The target is a histidine phosphatase family protein from Actinomycetota.

Target sequence: MVRHGEVYNPEKILYGRAPGFRLSDRGTRMAEAAGEYLSKLSAERPITHMVSSPLERAAQTAAAISQRLDLQFTTDERLLESQNIFAGRKLRRRDLFANAHRLYNPFRPSWDEAYASVAARMAEAVRSARQAAAGAAAVLVSHQLPIWIVRRHLSGLRLWHSPSRRQCALGSVTSFTFGSDEDSDGILTAIDYHVPAPDLVAAALVEDRAAGVMSARAKPVAR

Starting nanobody (VHH), numbered sequentially along the chain: QVQLQESGGGLVQPGGSLRLSCAASGSISKNMVLGWYRQAPGKQRELVAAILSPRFILYADSVKGRFTISRDNAKNTVYLQMNSLKPEDTAVYYCTALSIVTEPEYWGQGTQVTVSS

Backbone model:
């Protein structure tokens, strides 16, 4: 699974599922580096199927990889970013305080309920992509939260977590290996994580931190 | 968990030099951006320099050509060589580490640099 590259977002808007958020020039370079890395992996295990979230930033990332692999991709709505109540708004501290009751409820956490829905649709998308690959590998292009949630789900871990512990950098590749033995068919046997363009990710993060108040900066985990 | 400890601050005359060191404890990986911020009294913290690798080094415009950042992965240490110091460089200098993977940010306690005649 590939997380999309850096998005062009000079206004620092929480973009969620909002349309019109394309890759930055650096984001395109992250996608190209992911394609290069995946081309090397394809030499050992052929990549025969490719699917992307329909959001523009994911489709643009998929297009760069598609060109490098010489492999067409389709879209799958199950790979979409999670729904977020702040989507389409510039994140401000007052917005967080005004909606604090929606962010925390000890009896019914609203974001935890969304995690279960994300886990279900992402797991179905992974299963479908495995079937379409027919024993070869598939590439799925998606977003930070969906990728991290399905990783936790497939690992048998609780879905709730600290957002600061998500192992899913911009343009990163999370590889799930499933068993093919009679005892392990469809069972997750390995997870690998790789950042193809670490210098580009570093540049994006440092510019982001330098431009804003470091500790107050919260995005809807689209990064 | 990473803990950061700065050293090498002090008082220096204008045009002088200092070398700041930051020793990291715990796991420093190749996936961490090491850097220096500074804060003068009554001002906001500002980025001074950052390093991930020999191919990723960033400087603030105000320090370009005077300051040099380097890292020694074997010693888990980042350095800031400060040459041609000016009174405007007077600040508390903070060492930082930022994971490009999980995005946690770590800060040292700071070391005072004073440039005064």
């Amino acid at each position: 699974m590939v997380r999309h590259g850096e998005v062009y977002n000079p206004e620092k808007i929480l973009y969620g599922r909002a349309p019109g958020f394309r890759l930055s020039d650096r984001g395109t370079r992250m996608a190209e580096a992911a394609g290069e890395y995946l081309s090397k992996l394809s030499a050992e295990r052929p990549i025969t199927h490719m699917v992307s979230s329909p959001l523009e930033r994911a489709a643009q990332t998929a297009a760069a990889i598609s060109q490098r692999l010489d492999l067409q991709f389709t879209t799958d709505e199950r790979l979409l970013e999670s729904q977020n109540i702040f989507a389409g708004r510039k994140l401000r501290r007052r917005d967080l305080f005004a909606n604090a009751h929606r962010l925390y409820n000890p009896f019914r956490p609203s974001w935890d309920e969304a995690y279960a829905s994300v886990a279900a649709r992402m797991a179905e998308a992974v299963r479908s992509a495995r079937q379409a690959a027919a024993g070869a590998a598939a590439v799925l292009v998606s977003h930070q939260l969906p990728i991290w949630i399905v990783r936790r789900h497939l690992s048998g871990l609780r879905l709730w977590h600290s957002p600061s512990r998500r192992q899913c950098a911009l343009g990163s590749v999370t590889s799930f290996t499933f068993g093919s033995d009679e005892d392990s068919d469809g069972i997750l046997t390995a997870i690998d994580y790789h950042v193809p363009a670490p210098d580009l990710v570093a540049a994006a993060l440092v510019e982001d931190r330098a431009a804003g108040v470091m500790s107050a900066r919260a995005k809807p985990v689209a990064r | 968990q990473v803990q950061l400890q700065e050293s090498g601050g002090g008082l220096v005359q204008p045009g002088g030099s200092l070398r700041l060191s930051c020793a990291a404890s715990g796991s420093i990986s190749k996936n961490m951006v090491l850097g220096w911020y500074r804060q003068a009294p009554g001002k906001q913290r500002e980025l001074v320099a950052a390093i991930l690798s020999p191919r990723f080094i960033l400087y603030a415009d105000s320090v370009k050509g005077r300051f040099t950042i380097s890292r020694d992965n074997a010693k888990n240490t980042v350095y800031l060589q400060m040459n041609s110091l000016k009174p405007e460089d007077t600040a508390v200098y903070y060492c930082t580490a930022l994971s490009i993977v999980t995005e946690p940010e770590y800060w040292g306690q700071g070391t005072q640099v004073t440039v005064s005649s």

However plausible they look, all the structures and binding effects described here were computed, and none was measured.

The first design made the change E105Y in the binder's CDR3, where the glutamate lay against the target's R209 and formed a salt bridge with it. It scored below the starting nanobody, which remained the reference. The model could not place the variant with confidence. Tyrosine has no negative charge to offer an arginine, so losing the ion pair was the likely cost.

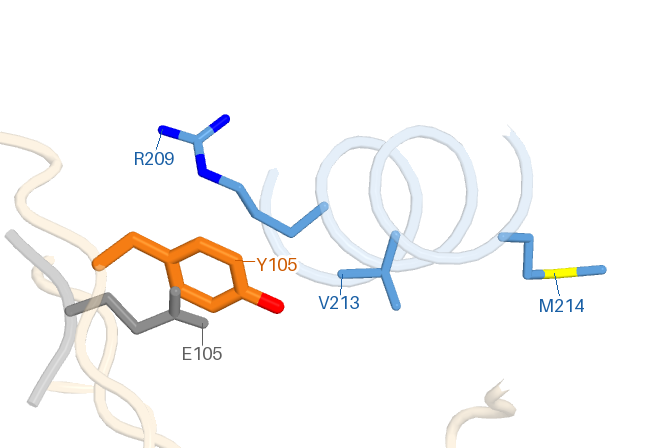
E105Y near R209, V213 and M214, with the old side chain in gray, the new one in orange and target residues in blue. Dashes in these pictures mark polar contacts in a single prediction; only those that persist from model to model count as bonds in the text.

Also in CDR3, E103W replaced a glutamate that rested on the target's L205 and hydrogen bonded to R209 through its own backbone. The change was predicted to be neutral and was not kept. The binder shifted, bringing the tryptophan against target residues Q144, P163, S164 and K219. Framework residues Y37 and R45 reached the target's R209, while the binder's L52 and I100 lost A202 and L205, respectively. Gains and losses apparently canceled.

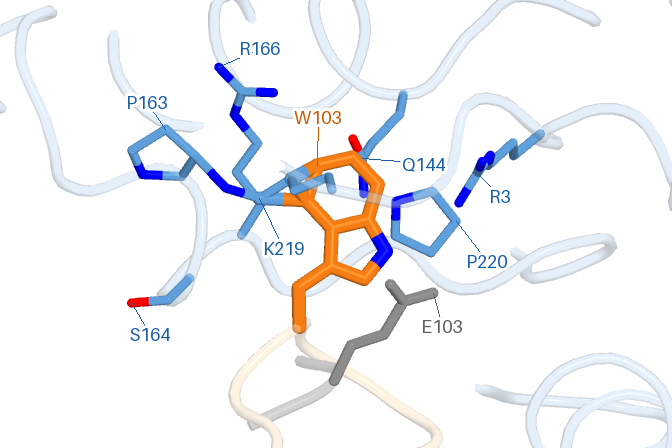
E103W with target residues including Q144, P163, S164 and K219.

In CDR2, F56W changed a phenylalanine that lay across D199, A202, A203 and V206 on a target helix. This design outperformed the reference in silico and took its place. Tryptophan kept those contacts and added a hydrogen bond to the D199 backbone, although the binder's A50 lost V206 and its L52 lost A202. Small alanine side chains leave room for a broad ring, and the indole, with its NH donor, probably suited this surface better.

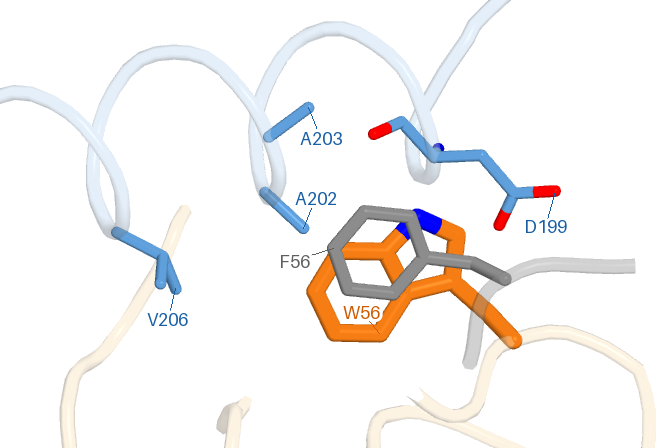
F56W beside the target's D199, A202, A203 and V206.

Next came L98Y, at a CDR3 leucine nestled against the target's L205 and R209. By the model, this variant was far less likely to bind than the reference. No reliable pose emerged, so the cause is uncertain, but a long, rigid ring ending in a hydroxyl may have fitted poorly where a branched aliphatic side chain had sat.

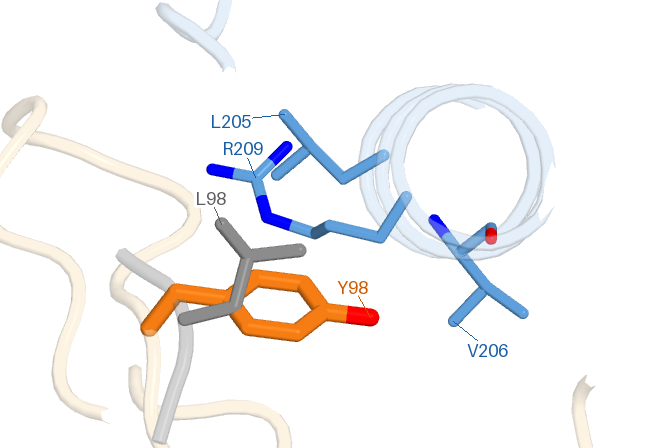
L98Y with L205, V206 and R209 of the target.

W56E swapped out the CDR2 tryptophan that covered the target's D199, A202, A203 and V206 and bonded to the D199 backbone. The change was computed to be strongly unfavorable, and tryptophan stayed. The complex could not be modeled convincingly. Glutamate would remove the aromatic surface that both phenylalanine and tryptophan supplied, and put a negative charge on a mostly nonpolar patch next to an aspartate.

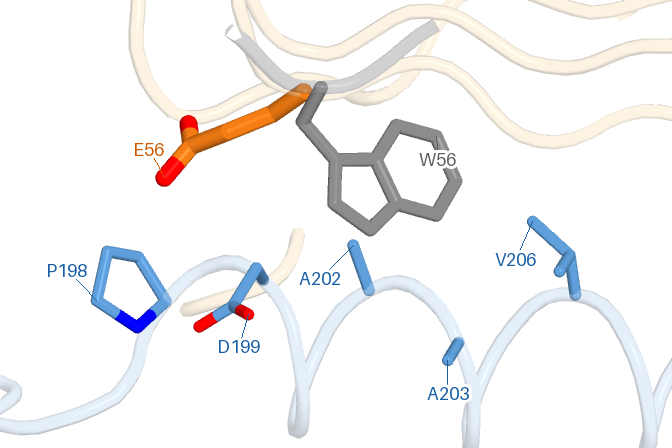
W56E alongside target residues P198, D199, A202, A203 and V206.

Further along CDR2, L58K replaced a leucine that only grazed the target's V206. The design scored level with the reference and was set aside. Lysine brushed V206 and E207 without forming a salt bridge, which suggested that this position was too peripheral for a nearby opposite charge to matter much.

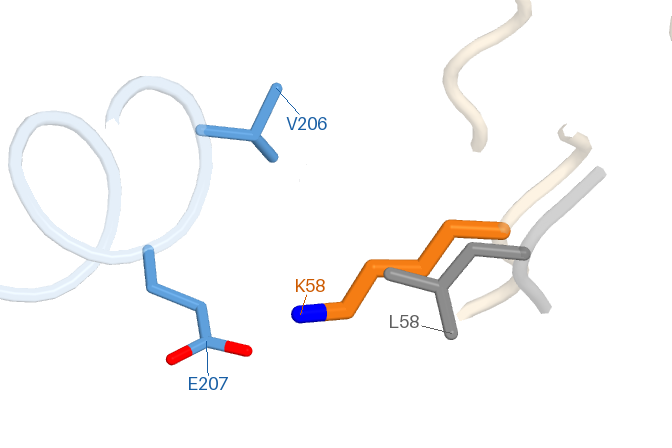
L58K near the target's V206 and E207.

L98F returned to the CDR3 leucine that sat against the target's L205 and R209. It underperformed in silico, so leucine was retained. Phenylalanine kept both partners and reached V206, and the binder's E103 gained packing and a backbone hydrogen bond with the target's S164. However, the binder's V33 lost V206 and E103 lost L205. Together with the tyrosine result, this suggested that a ring here disturbed the surrounding fit, with the hydroxyl perhaps adding a further penalty.

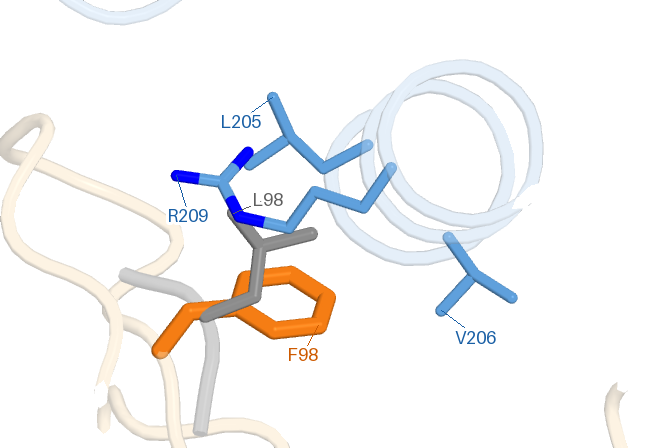
L98F among target residues L205, V206 and R209.

The next design combined S99P and I100R in CDR3. The serine had made only slight contact with the target's L205, whereas the isoleucine sat among P198, V201, A202 and L205. The pair was predicted to be highly deleterious and was discarded. With no dependable pose and both changes made at once, the blame could not be assigned. Arginine would bring charge into a hydrophobic patch, and proline could have distorted the loop.

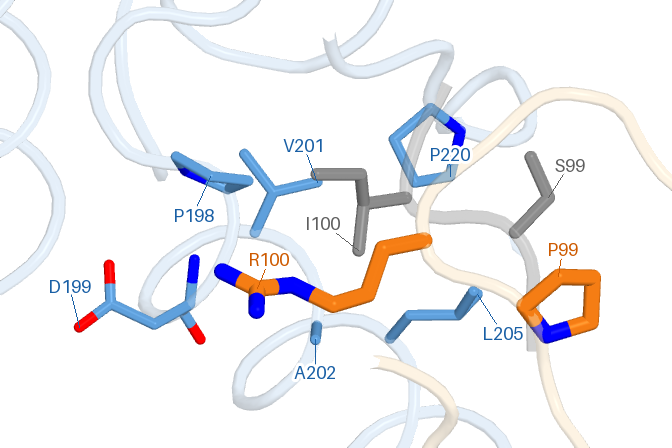
S99P and I100R with target residues including P198, V201, A202 and L205.

T102N altered a CDR3 threonine that lay against the target's loop and helix residues R165, R166 and Q167. It scored above the reference and was carried forward along with W56. The asparagine itself only skimmed S164 through Q167, but the binder moved. Framework Y37 bonded to the V206 backbone and leaned on R209, and framework L47 met V206. Meanwhile, the binder's V101 lost Q167, and E103 lost both L205 and its bond to R209. The predicted benefit may have come from this repositioning, since the asparagine's own contacts did not explain it.

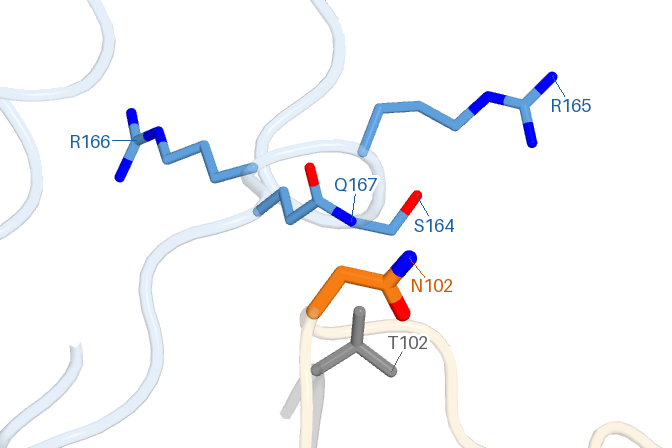
T102N next to the target's S164, R165, R166 and Q167.

S99F was then tried alone, at the CDR3 serine on the fringe of the target's L205. The design fell far below the reference in silico and yielded no trustworthy pose. So light a contact does not account for the drop. A small residue may be needed here to preserve the shape of the loop between L98 and I100.

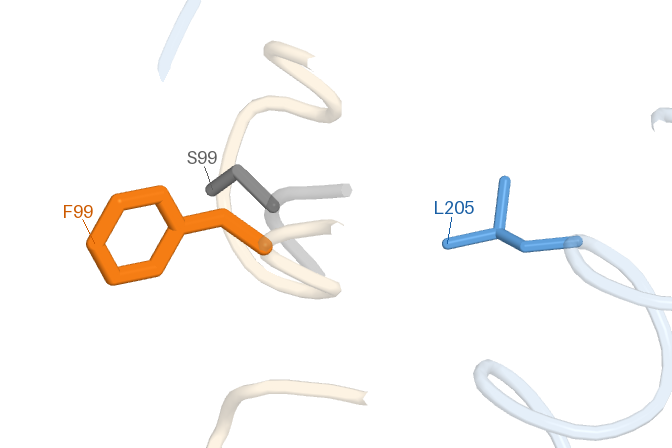
S99F beside L205 of the target.

V101P changed a CDR3 valine that packed on the target's Y193 and used its backbone to hydrogen bond with Y193 and the C168 backbone. The model rated this variant much less likely to bind and found no convincing placement for it. Proline lacks a backbone NH and restricts the chain's geometry, so it probably disrupted that main-chain pairing.

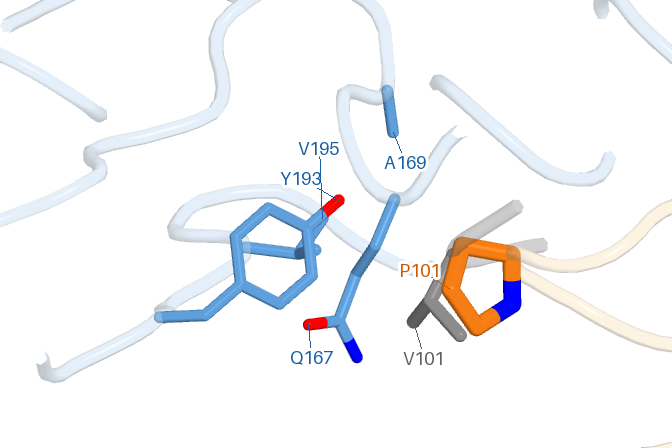
V101P with the target's Q167, A169, Y193 and V195.

V101D and P104H were made together in CDR3, replacing the same valine, with its links to the target's C168 and Y193, and a proline that rested on S164. This design outperformed the reference by a wide margin in silico, and both changes were adopted. D101 paired its backbone with A169 as well as C168, and both packed on Y193 and hydrogen bonded to it. H104 stayed on S164.

The pose also shifted. The binder's L52 settled on P198 and A202 and its W56 on V206, while Y37 let go of V206, R209 and A210. The extended hydrogen bonding at position 101 is an appealing explanation, but removing a proline could also have let the loop settle differently. Neither change was tested alone.

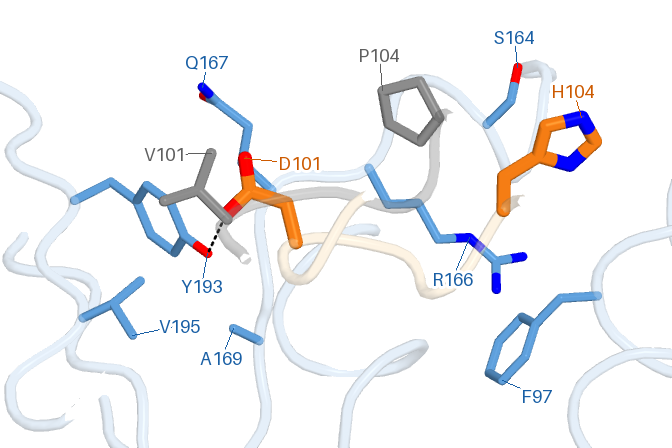
V101D and P104H with target residues including S164, Q167, A169 and Y193.

Another pair, L52H and Y59N, fell in CDR2. The leucine lay on the target's P198 and A202, and the tyrosine had no consistent contact with the target. Together they were predicted to be neutral, leaving the reference unchanged. Histidine preserved the packing, both it and the binder's S53 hydrogen bonded to D199, and N59 made no lasting contact. The new bonds may only have repaid the cost of taking polar groups out of water, though opposing effects of the two changes could not be excluded.

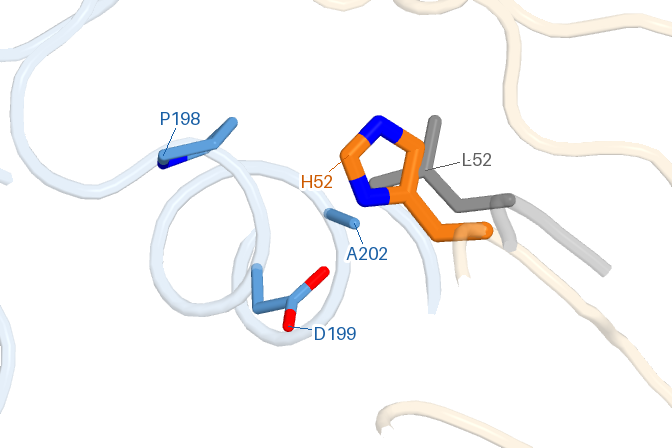
L52H near the target's P198, D199 and A202.

L58M revisited the CDR2 leucine at the edge of the target's V206. It was computed to be neither favorable nor unfavorable and was not taken up. Like lysine, methionine made only glancing contact with V206 and E207, again pointing to a tolerant position on the rim of the interface.

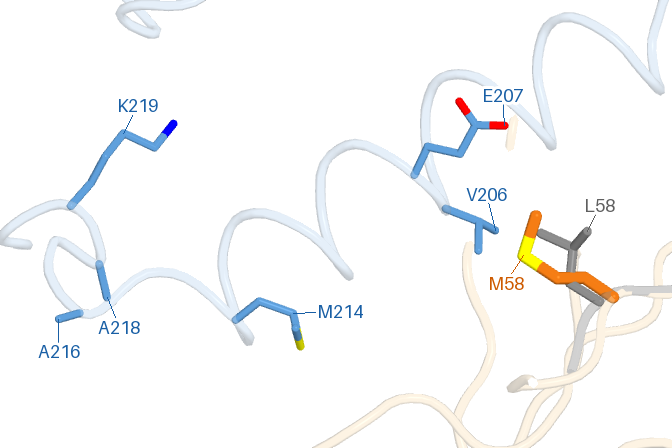
L58M with nearby target residues including V206 and E207.

D101Y replaced the CDR3 aspartate that paired with the target's C168 and A169 backbone and engaged Y193. The design scored below the reference, so aspartate remained. Tyrosine packed on Q167, Y193 and V195 and kept backbone bonds to C168 and Y193, but lost the one to A169. As the pose moved, the binder's N102 lost its packing and hydrogen bond with S164, and L52 lost A202, although W56 regained its bond to D199. The larger ring probably displaced the loop, costing more than the extra packing returned.

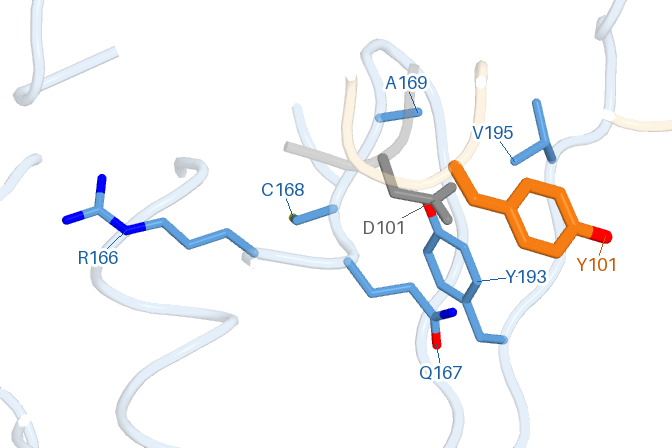
D101Y with target residues including Q167, C168, A169, Y193 and V195.

At the end of CDR3, Y106R changed a tyrosine that scarcely reached the target's S164. It performed about as well as the reference in silico and was not kept. Arginine was just as loosely engaged, and the binder's H104 picked up a contact with P163. Position 106 seemed too marginal for this swap to matter.

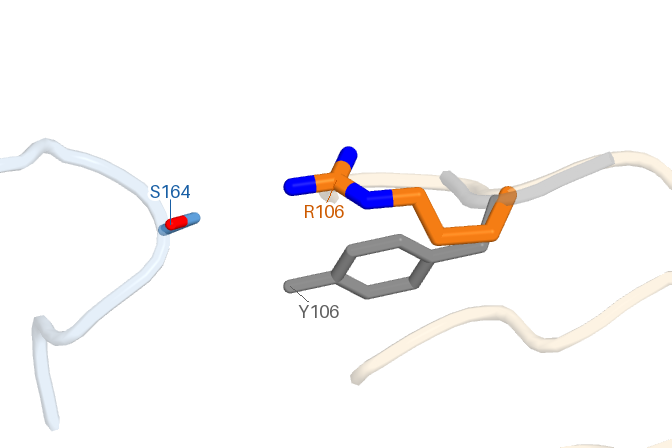
Y106R near the target's S164.

The best design overall carried F56W, V101D, T102N and P104H. It scored far above the starting nanobody and had a confidently predicted interface.

Final sequence: QVQLQESGGGLVQPGGSLRLSCAASGSISKNMVLGWYRQAPGKQRELVAAILSPRWILYADSVKGRFTISRDNAKNTVYLQMNSLKPEDTAVYYCTALSIDNEHEYWGQGTQVTVSS

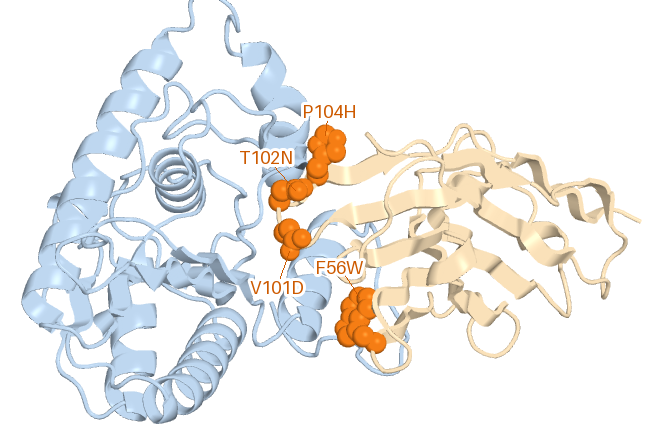
The whole final complex, with the target in pale blue, the binder in pale orange and side chains that differ from the start as orange spheres.

For this target, the predictions favored nonpolar coverage of the helical stretch from P198 to R209. On the binder, that meant a large aromatic at 56, preferably tryptophan, and leucine at 98, supported by I100 on P198, V201, A202 and L205. V33 and L52 added packing on A202, and framework L47 met A210.

The rest of CDR3 was favored as a polar partner. Position 101 did best with a compact residue able to pair its backbone with the target's C168 and A169, namely aspartate, introduced alongside H104. In the final model, N102 bonded to the S164 and R166 backbone and H104 rested on S164. The acidic E103 and E105 formed salt bridges with the target's R3 and R209, respectively, although 103 had tolerated tryptophan earlier.

The predictions argued against glutamate at 56, aromatics at 98, phenylalanine at 99, S99P combined with I100R, proline or tyrosine at 101, and trading the acid at 105 for tyrosine. The changes tried at 58 and 106, and the pair at 52 and 59, made little computed difference.